Tuning a helical minibinder against a Moraxella DUF2147 protein

The starting design was a helical minibinder of 90 residues that laid its first and fourth helices across a patch of strands and loops on the target, a DUF2147 domain-containing protein from Moraxella. All structures and binding effects described here came from computation, and none was measured.

Target sequence: MKFATKLMAIGAGVLLSASAMAADPIVGKWKMTEKGEAKAIITISQSGDKFVGVMTKGLTEKAKKTEGRTILTDIQSQGGGKYKGKGEHPTLRIKGTVNITVSGNNLTIKSITGTQTGVRQ

Starting binder sequence: MSEFERQRRSIIRLYKIADKAYEELDEGNPGAARNYLDKFLSRVDSAKLSQEMKDELKEVLREFQRKARNKDELFDLATKLYKILIKYAQ

Predicted starting complex, target first:
């Protein structure tokens, strides 16, 4: 089975590369808060060489109306725990620039709308 | 296309300009941000917006023309323009 052996050899190389690579610090679940009140959980995952964020749980009545929506798109690493991409305005449903900083268990999203913070779950 | 949809499209175009000004300010480029805010101003009168909205935008932009244009003042201006845009988009 030359193809299976090739795949295992390629897979061994790929597995070694994959096993040597930790998930990007931005990947995971983030509980977003405002003035000490939890508002939502955003799940950020890798999609190719970029990241996307989905509101997977609304923790307020208003936020529950946004559950399941992709609210962060085209997020690209800038190095040093910094990321830039697009965030969707909940009312206009248009995309604006967001800057995201991840430091340990803390996430900060900055945009023209202001600053939002989150804690890794 | 309805008047609401036409105004919404105009709001989106202006929002993108304000967002670019904000991005330039965040990156430490107040001169570039000023250029985007001047572009915003040049687009207000020809935009398909209600006269009430145009008047609000121009009032904020007159403040911009009277004041020194350091980074913080330009950021405040971009934020004020954003708040007007969202007010009329809802």
């Amino acid at each position: 089975m030359k193809f299976a052996t090739k795949l295992m050899a390629i897979g061994a190389g790929v597995l070694l590369s994959a096993s040597a690579m930790a998930a990007d610090p931005i990947v995971g679940k983030w509980k977003m808060t405002e003035k000490g009140e939890a508002k939502a959980i955003i799940t950020i995952s890798q999609s190719g060489d970029k990241f996307v964020g989905v509101m997977t749980k609304g923790l307020t009545e208003k936020a529950k109306k946004t559950e399941g929506r992709t609210i962060l798109t085209d997020i690209q690493s800038q190095g040093g725990g910094k990321y830039k991409g697009k965030g969707e305005h909940p009312t206009l449903r248009i995309k604006g620039t967001v800057n995201i900083t991840v430091s340990g268990n803390n996430l900060t999203i900055k945009s023209i709308t202001g600053t939002q913070t989150g804690v890794r779950q | 296309m309805s008047e609401f949809e036409r105004q919404r499209r105009s709001i989106i175009r202006l929002y993108k300009i304000a967002d670019k000004a904000y991005e330039e300010l965040d990156e430490g480029n107040p001169g570039a941000a000023r250029n985007y805010l001047d572009k915003f101003l040049s687009r207000v009168d020809s935009a398909k917006l209600s006269q009430e909205m145009k008047d609000e935008l121009k009032e904020v932009l007159r403040e911009f023309q009277r004041k020194a244009r350091n980074k913080d003042e330009l950021f405040d201006l971009a934020t004020k323009l954003y708040k007007i845009l969202i007010k009329y988009a809802q």

Helix 1 supplied most of the interface. Near its beginning, the binder's Arg8 hydrogen-bonded to the backbone of target Leu92, while Ile12 and Tyr15 rested against target Ile94, with Tyr15 also reaching Ile112. The binder's Asp19 lay over target Gly96 and hydrogen-bonded to both the backbone and side chain of Thr97, and its Tyr22 covered target Ser111 and Ile112. Further along, binder Asp26 hydrogen-bonded to target Asn99, and binder Glu27 formed a salt bridge with target Lys84. From helix 4, Tyr82 met the target's His89, Ile112 and Thr113, and Ile86 leaned on its His89 and Leu92.

Each trial mutated the binder and was compared with the best design so far, which at first was this starting design.

Trial 1 made the mutation p.Lys16Arg in helix 1, and predicted affinity stayed about the same. Lys16 had no steady contact with the target, and the arginine only grazed target Ile94. Both residues are long, flexible and positively charged, and the guanidinium group found no partner for its extra hydrogen-bonding capacity. The mutation was not kept.

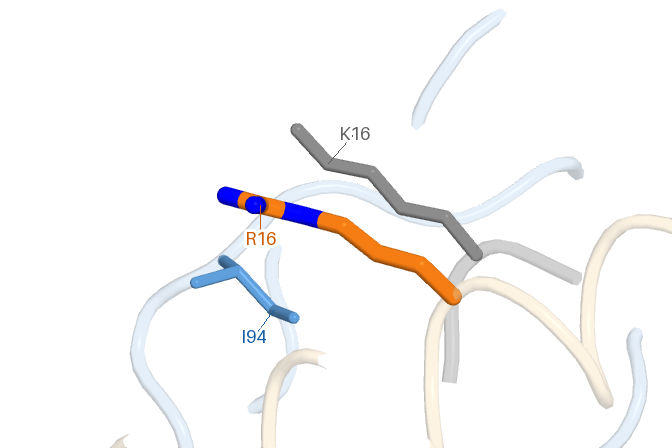
The p.Lys16Arg mutation beside target Ile94, with the old side chain in gray, the new one in orange and target residues in blue. Only one of the repeated predictions is pictured each time, with dashes for its possible hydrogen bonds; only those that persist from model to model count as bonds in the text.

Trial 2 tested p.Phe4Lys, near the start of helix 1, and the variant scored about level with the starting design. Neither the phenylalanine nor the lysine made a lasting contact with the target. Trading an aromatic ring for a charge is a drastic chemical change, but it probably mattered little this far from the interface. Phe4 stayed.

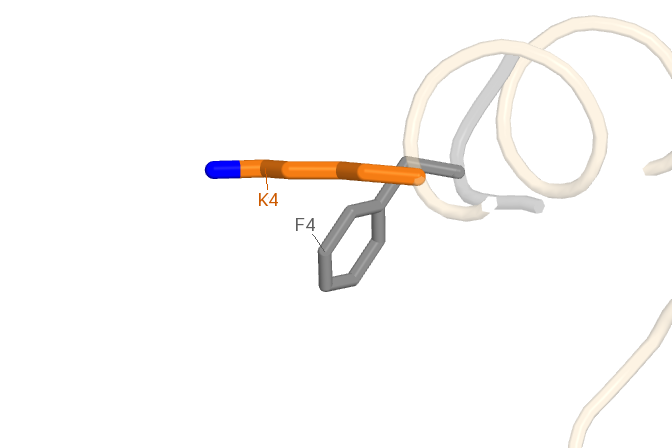
The p.Phe4Lys mutation, with no target residue near enough to be drawn.

Trial 3 combined p.Tyr22Leu in helix 1 with p.Ile86Tyr in helix 4, and the pair was predicted to bind far worse. Tyr22 had covered target Ser111 and Ile112 and hydrogen-bonded to the Ser111 backbone, while Ile86 had sat against target His89 and Leu92. The variant could not be placed reliably on the target, so its new contacts were unknown. One mutation removed a ring and the other added one, and this trial alone could not divide the blame. Both were dropped.

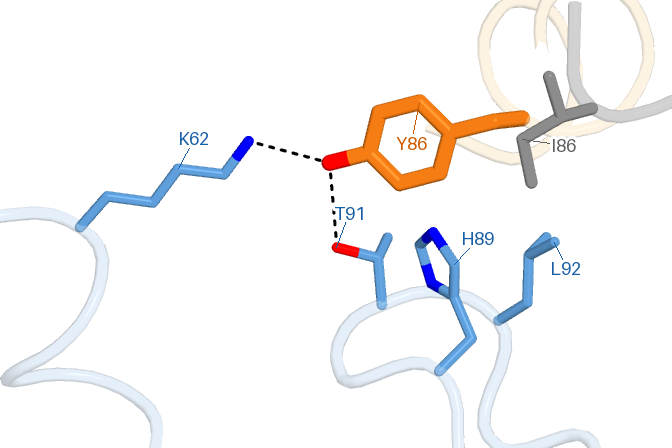
The p.Ile86Tyr mutation with target Lys62, His89, Thr91 and Leu92.

Trial 4 took p.Tyr22Leu by itself, and predicted affinity fell sharply. Again no dependable binding arrangement emerged. Leucine is hydrophobic, but it is shorter than tyrosine and lacks both the flat face and the hydroxyl, so it presumably could not replace the contacts with target Ser111 and Ile112. This mutation was enough to account for the previous result, which left the effect of Tyr86 unresolved. Tyr22 was retained.

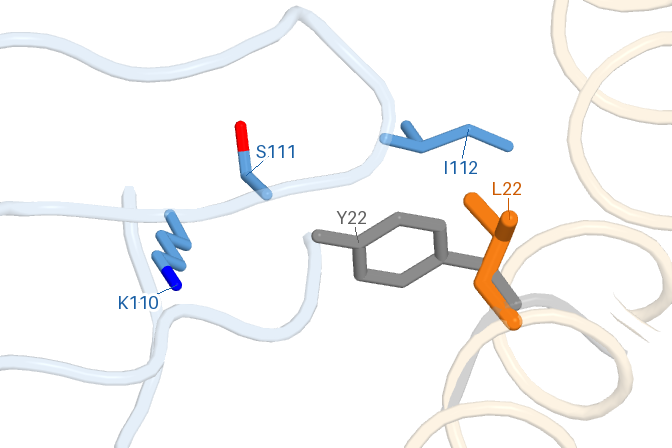
The p.Tyr22Leu variant laid onto the earlier design's pose, with target Lys110, Ser111 and Ile112.

Trial 5 introduced p.Asp19Pro in the middle of helix 1, giving a variant that was far less likely to bind, by the model. Asp19 had fitted over target Gly96 and hydrogen-bonded to Thr97, whereas the proline variant had no trustworthy placement. Proline cannot make those side-chain hydrogen bonds, and it also lacks the backbone NH that helps hold a helix together. Either lost bonds or a distorted helix could have been responsible, and the mutation was discarded.

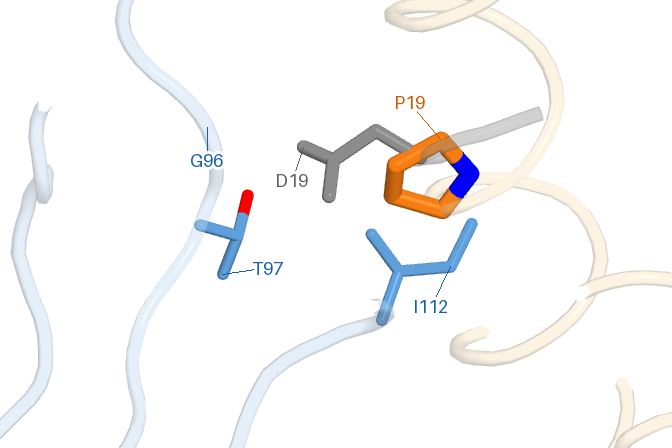
The p.Asp19Pro variant laid onto the earlier design's pose, with target Gly96, Thr97 and Ile112.

In trial 6, p.Ala18Tyr, also in helix 1, scored far below the starting design. The alanine's methyl group had just brushed target Ile112, and with tyrosine there the complex became too uncertain to interpret. A likely explanation was lack of room, since the binder's Tyr15, Tyr22 and Tyr82 already crowded around that isoleucine. A light contact does not necessarily mark a cavity waiting to be filled. Ala18 remained.

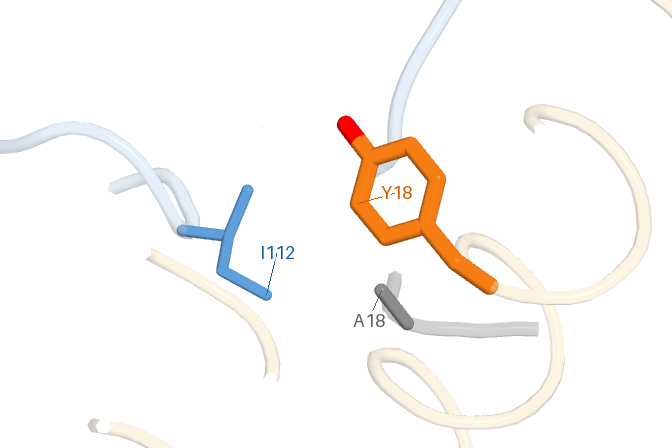
The p.Ala18Tyr mutation next to target Ile112.

Trial 7 tried p.Tyr22Phe, which was expected to leave affinity roughly unchanged. Phenylalanine still lay against target Ser111 and Ile112, but without a hydroxyl it lost the hydrogen bond to the Ser111 backbone. Set beside the leucine result, this suggested that the aromatic ring was the important part of residue 22 and that the hydrogen bond was dispensable. With no gain, the starting design remained the best design so far.

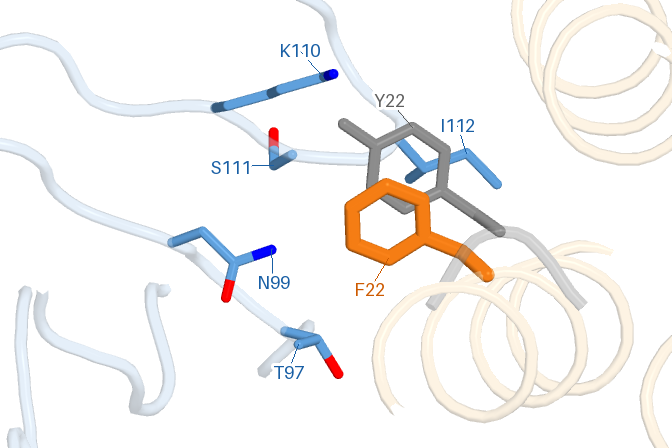
The p.Tyr22Phe mutation among target Thr97, Asn99, Lys110, Ser111 and Ile112.

Trial 8 made p.Thr79Gln in helix 4, and this variant was predicted to bind better. Threonine had only skimmed target Ile112, while the longer glutamine lightly touched both Ile112 and Gly114. Its greater reach may have helped, as may its stronger preference for helices compared with the beta-branched threonine, although such faint contacts were thin evidence. Gln79 was carried forward in the new best design so far.

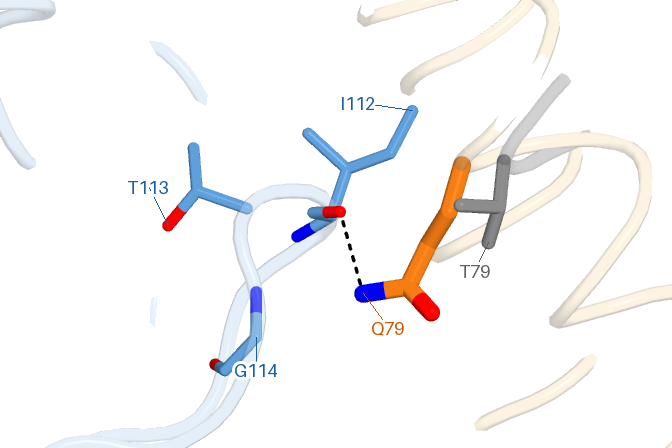
The p.Thr79Gln mutation near target Ile112, Thr113 and Gly114.

Trial 9 applied p.Tyr22Leu to the design carrying Gln79, and it was expected to reduce affinity severely. Where tyrosine had covered target Ser111 and Ile112 and bonded to the Ser111 backbone, leucine again yielded no credible complex. The gain in helix 4 evidently could not make up for losing the ring in helix 1, so the mutation was rejected.

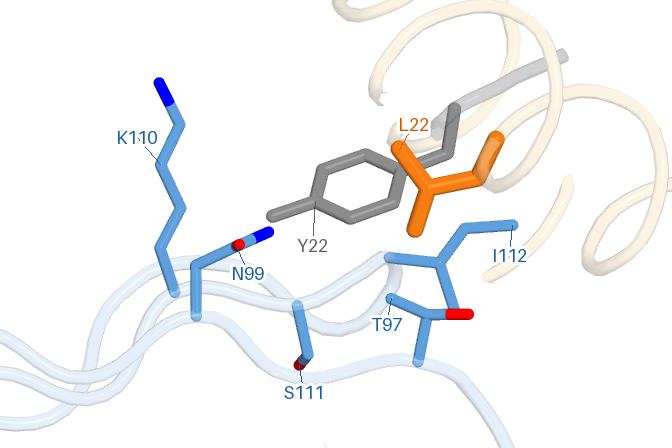
The p.Tyr22Leu mutation with target Thr97, Asn99, Lys110, Ser111 and Ile112.

Trial 10 introduced p.Leu37Phe in helix 2, and predicted affinity rose. Neither residue was in steady contact with the target. Elsewhere, the binder's Ala78 came to rest against target Ile112, while its Glu23 lost a contact with target Thr97. The larger side chain may have adjusted how the binder's helices fitted together, but the contacts did not establish the cause. Phe37 joined Gln79 in the best design so far.

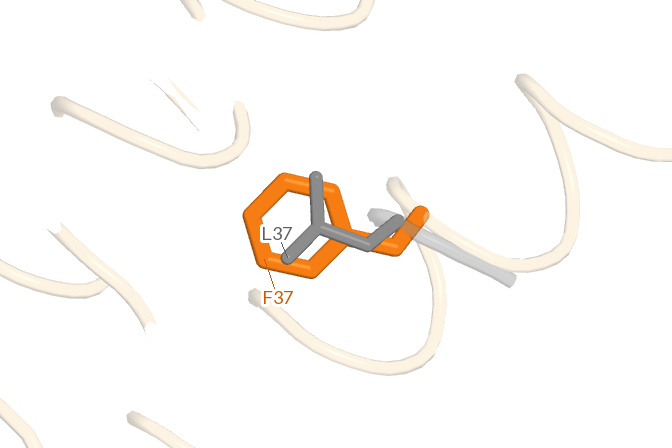
The p.Leu37Phe mutation, with no target residue close enough to appear.

Trial 11 paired p.Glu27Asp in helix 1 with p.Gln79Met in helix 4, and the model found binding about as likely as before. The shorter aspartate kept the salt bridge to target Lys84. Gln79 had by now settled against target Ile112, which methionine touched only lightly. The result was consistent with either acid serving at position 27 and either long, unbranched side chain at 79, though opposing effects could have cancelled. Neither mutation was adopted.

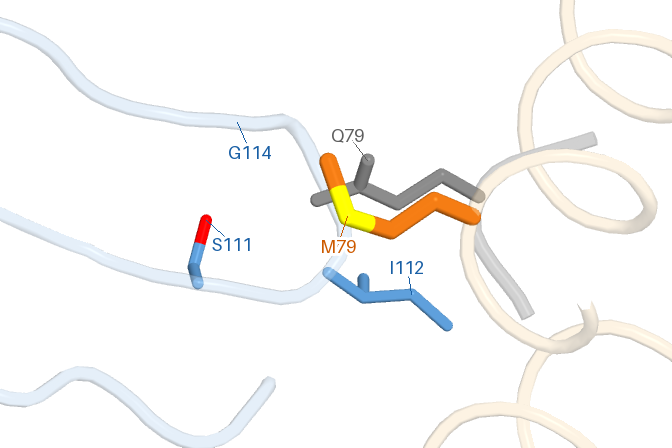
The p.Gln79Met mutation beside target Ser111, Ile112 and Gly114.

With p.Tyr22Trp, trial 12 scored above the best design so far. Tryptophan kept the tyrosine's contacts with target Ser111 and Ile112, still hydrogen-bonded to the Ser111 backbone, and extended to Lys110. Next door, binder Glu23 gained a salt bridge with target Lys84 and regained contact with Thr97, while binder Asp26 lost a salt bridge it had been making to Lys84. Broader coverage by the indole ring was a plausible reason for the gain, fitting a series in which leucine fared badly and phenylalanine matched tyrosine. Trp22 was kept.

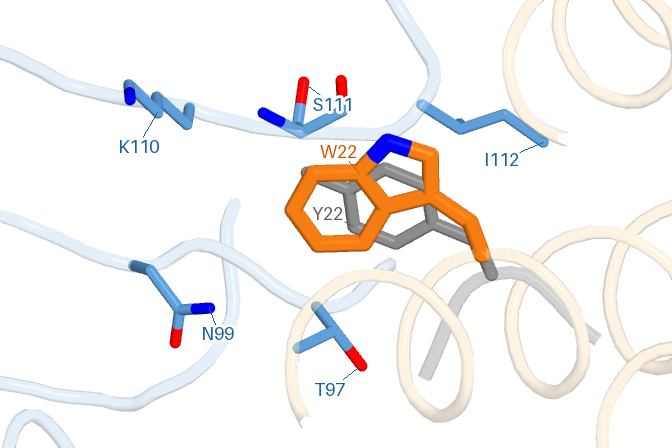
The p.Tyr22Trp mutation with target Thr97, Asn99, Lys110, Ser111 and Ile112.

Trial 13 made two mutations early in helix 1, p.Arg8Gln and p.Ile12Lys, which together were expected to enhance affinity. Arg8 had lain against target Leu92 and hydrogen-bonded to the backbones of Thr91 and Leu92, whereas glutamine held no steady contact. Lys12 rested on target Ile94 as the isoleucine had, and binder Tyr15 gained a contact with target His89. The arginine's bonds were therefore not essential, but this trial could not say which mutation helped. Both were carried forward.

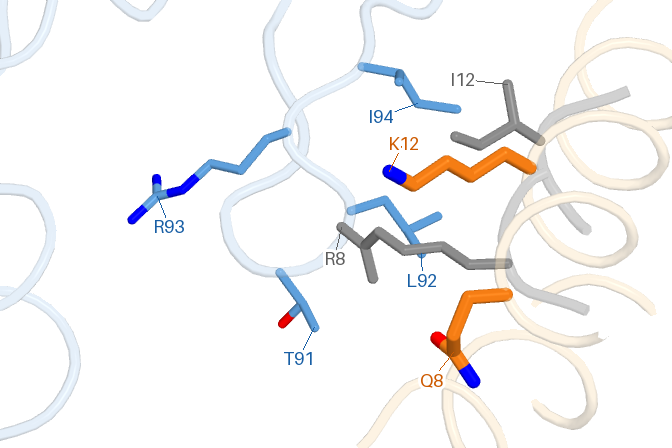
The p.Ile12Lys and p.Arg8Gln mutations near target Thr91, Leu92, Arg93 and Ile94.

Trial 14 reversed one of them with p.Lys12Ile, and the variant was predicted to bind worse. Both side chains lay against target Ile94, so the contacts did not explain the difference. Lysine may suit a partly exposed site because its hydrocarbon stem can cover a hydrophobic neighbor while its charged tip stays in water. The comparison did show that lysine was favored over isoleucine when Gln8 was present, and Lys12 stayed.

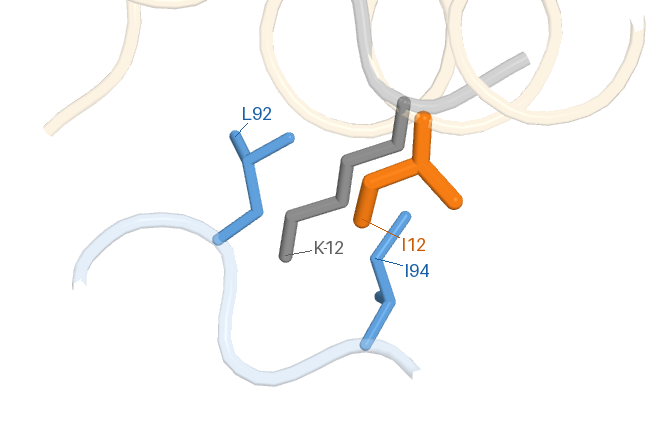
The p.Lys12Ile mutation beside target Leu92 and Ile94.

Trial 15 combined p.Tyr15Ser in helix 1 with p.Ile86Leu in helix 4, and predicted affinity fell. Tyr15 had spanned target His89, Leu92, Ile94 and Ile112, but serine merely grazed Leu92 and Ile94. Leu86 kept the isoleucine's contact with target His89 and exchanged Thr91 for Leu92.

The effects spread across the interface. Binder Asp19 lost a hydrogen bond to target Thr97, Tyr82 lost its bond to target His89, and Asp26 replaced Glu27 as the partner of target Lys84. New contacts from binder Gln79 to target Ile112 and from Tyr82 to target Leu92 apparently did not compensate. Removing the ring at position 15 seemed the likelier cause, but neither mutation was tested alone, and neither was kept.

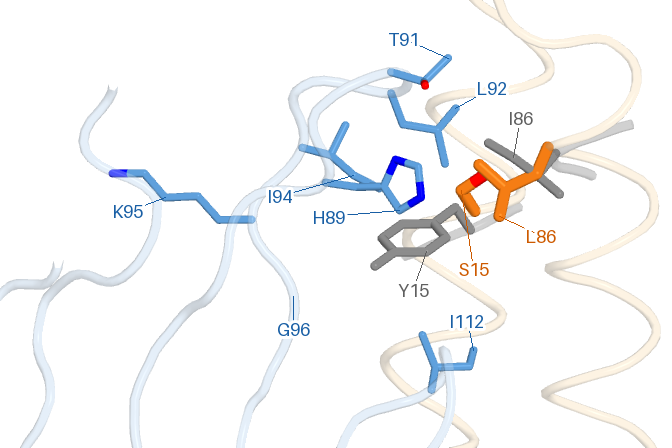
The p.Tyr15Ser and p.Ile86Leu mutations with target His89, Thr91, Leu92, Ile94, Lys95, Gly96 and Ile112.

Trial 16 revisited p.Lys16Arg, with no appreciable change in predicted affinity. By this stage Lys16 rested against target Ile94, and arginine did the same. Either side chain could probably offer a similar hydrocarbon stem to that residue, so Lys16 was left in place.

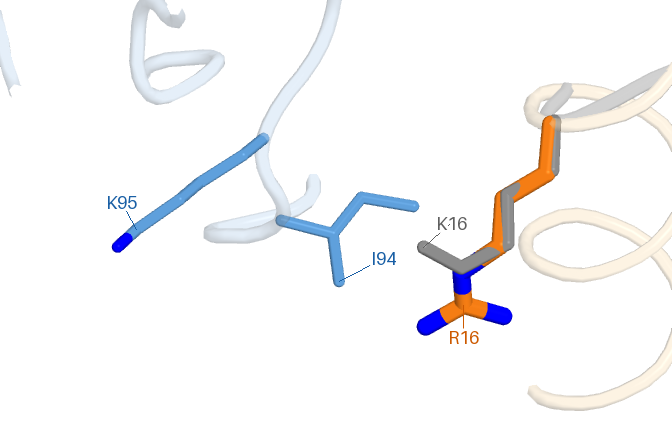
The p.Lys16Arg mutation near target Ile94 and Lys95.

The best design overall was the one from trial 13, carrying p.Arg8Gln, p.Ile12Lys, p.Tyr22Trp, p.Leu37Phe and p.Thr79Gln. It was predicted to bind far better than the starting design, and its interface was modelled with confidence.

Final binder sequence: MSEFERQQRSIKRLYKIADKAWEELDEGNPGAARNYFDKFLSRVDSAKLSQEMKDELKEVLREFQRKARNKDELFDLAQKLYKILIKYAQ

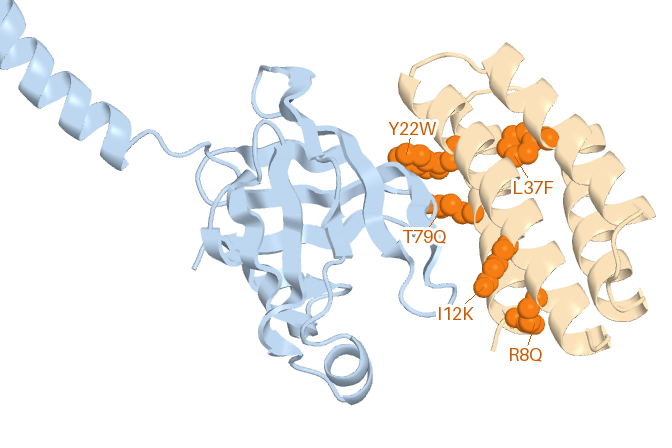
The whole final complex, with the target in pale blue, the binder in pale orange and the side chains that differ from the start as orange spheres.

Against this target, the predictions favored a binder that covered Ile112 and its neighbors with aromatic rings. Position 22 gave the clearest evidence, with tryptophan best over target Lys110, Ser111 and Ile112, and tyrosine or phenylalanine acceptable. The binder's Tyr15, Tyr82 and Ile86 gathered around target His89 and the adjoining loop, although their separate contributions were not isolated. Beside target Ile94, lysine was preferred to isoleucine at position 12, and lysine or arginine served at 16.

The favored design also kept a row of acidic residues along helix 1, with Asp19 and Glu23 bonded to target Thr97, Asp26 to Asn99 and Glu27 to Lys84. Glutamine at 79 and phenylalanine at 37 each helped, despite little or no direct contact. The predictions argued against leucine at 22, proline at 19, a bulky ring in place of Ala18, and serine at 15 combined with leucine at 86.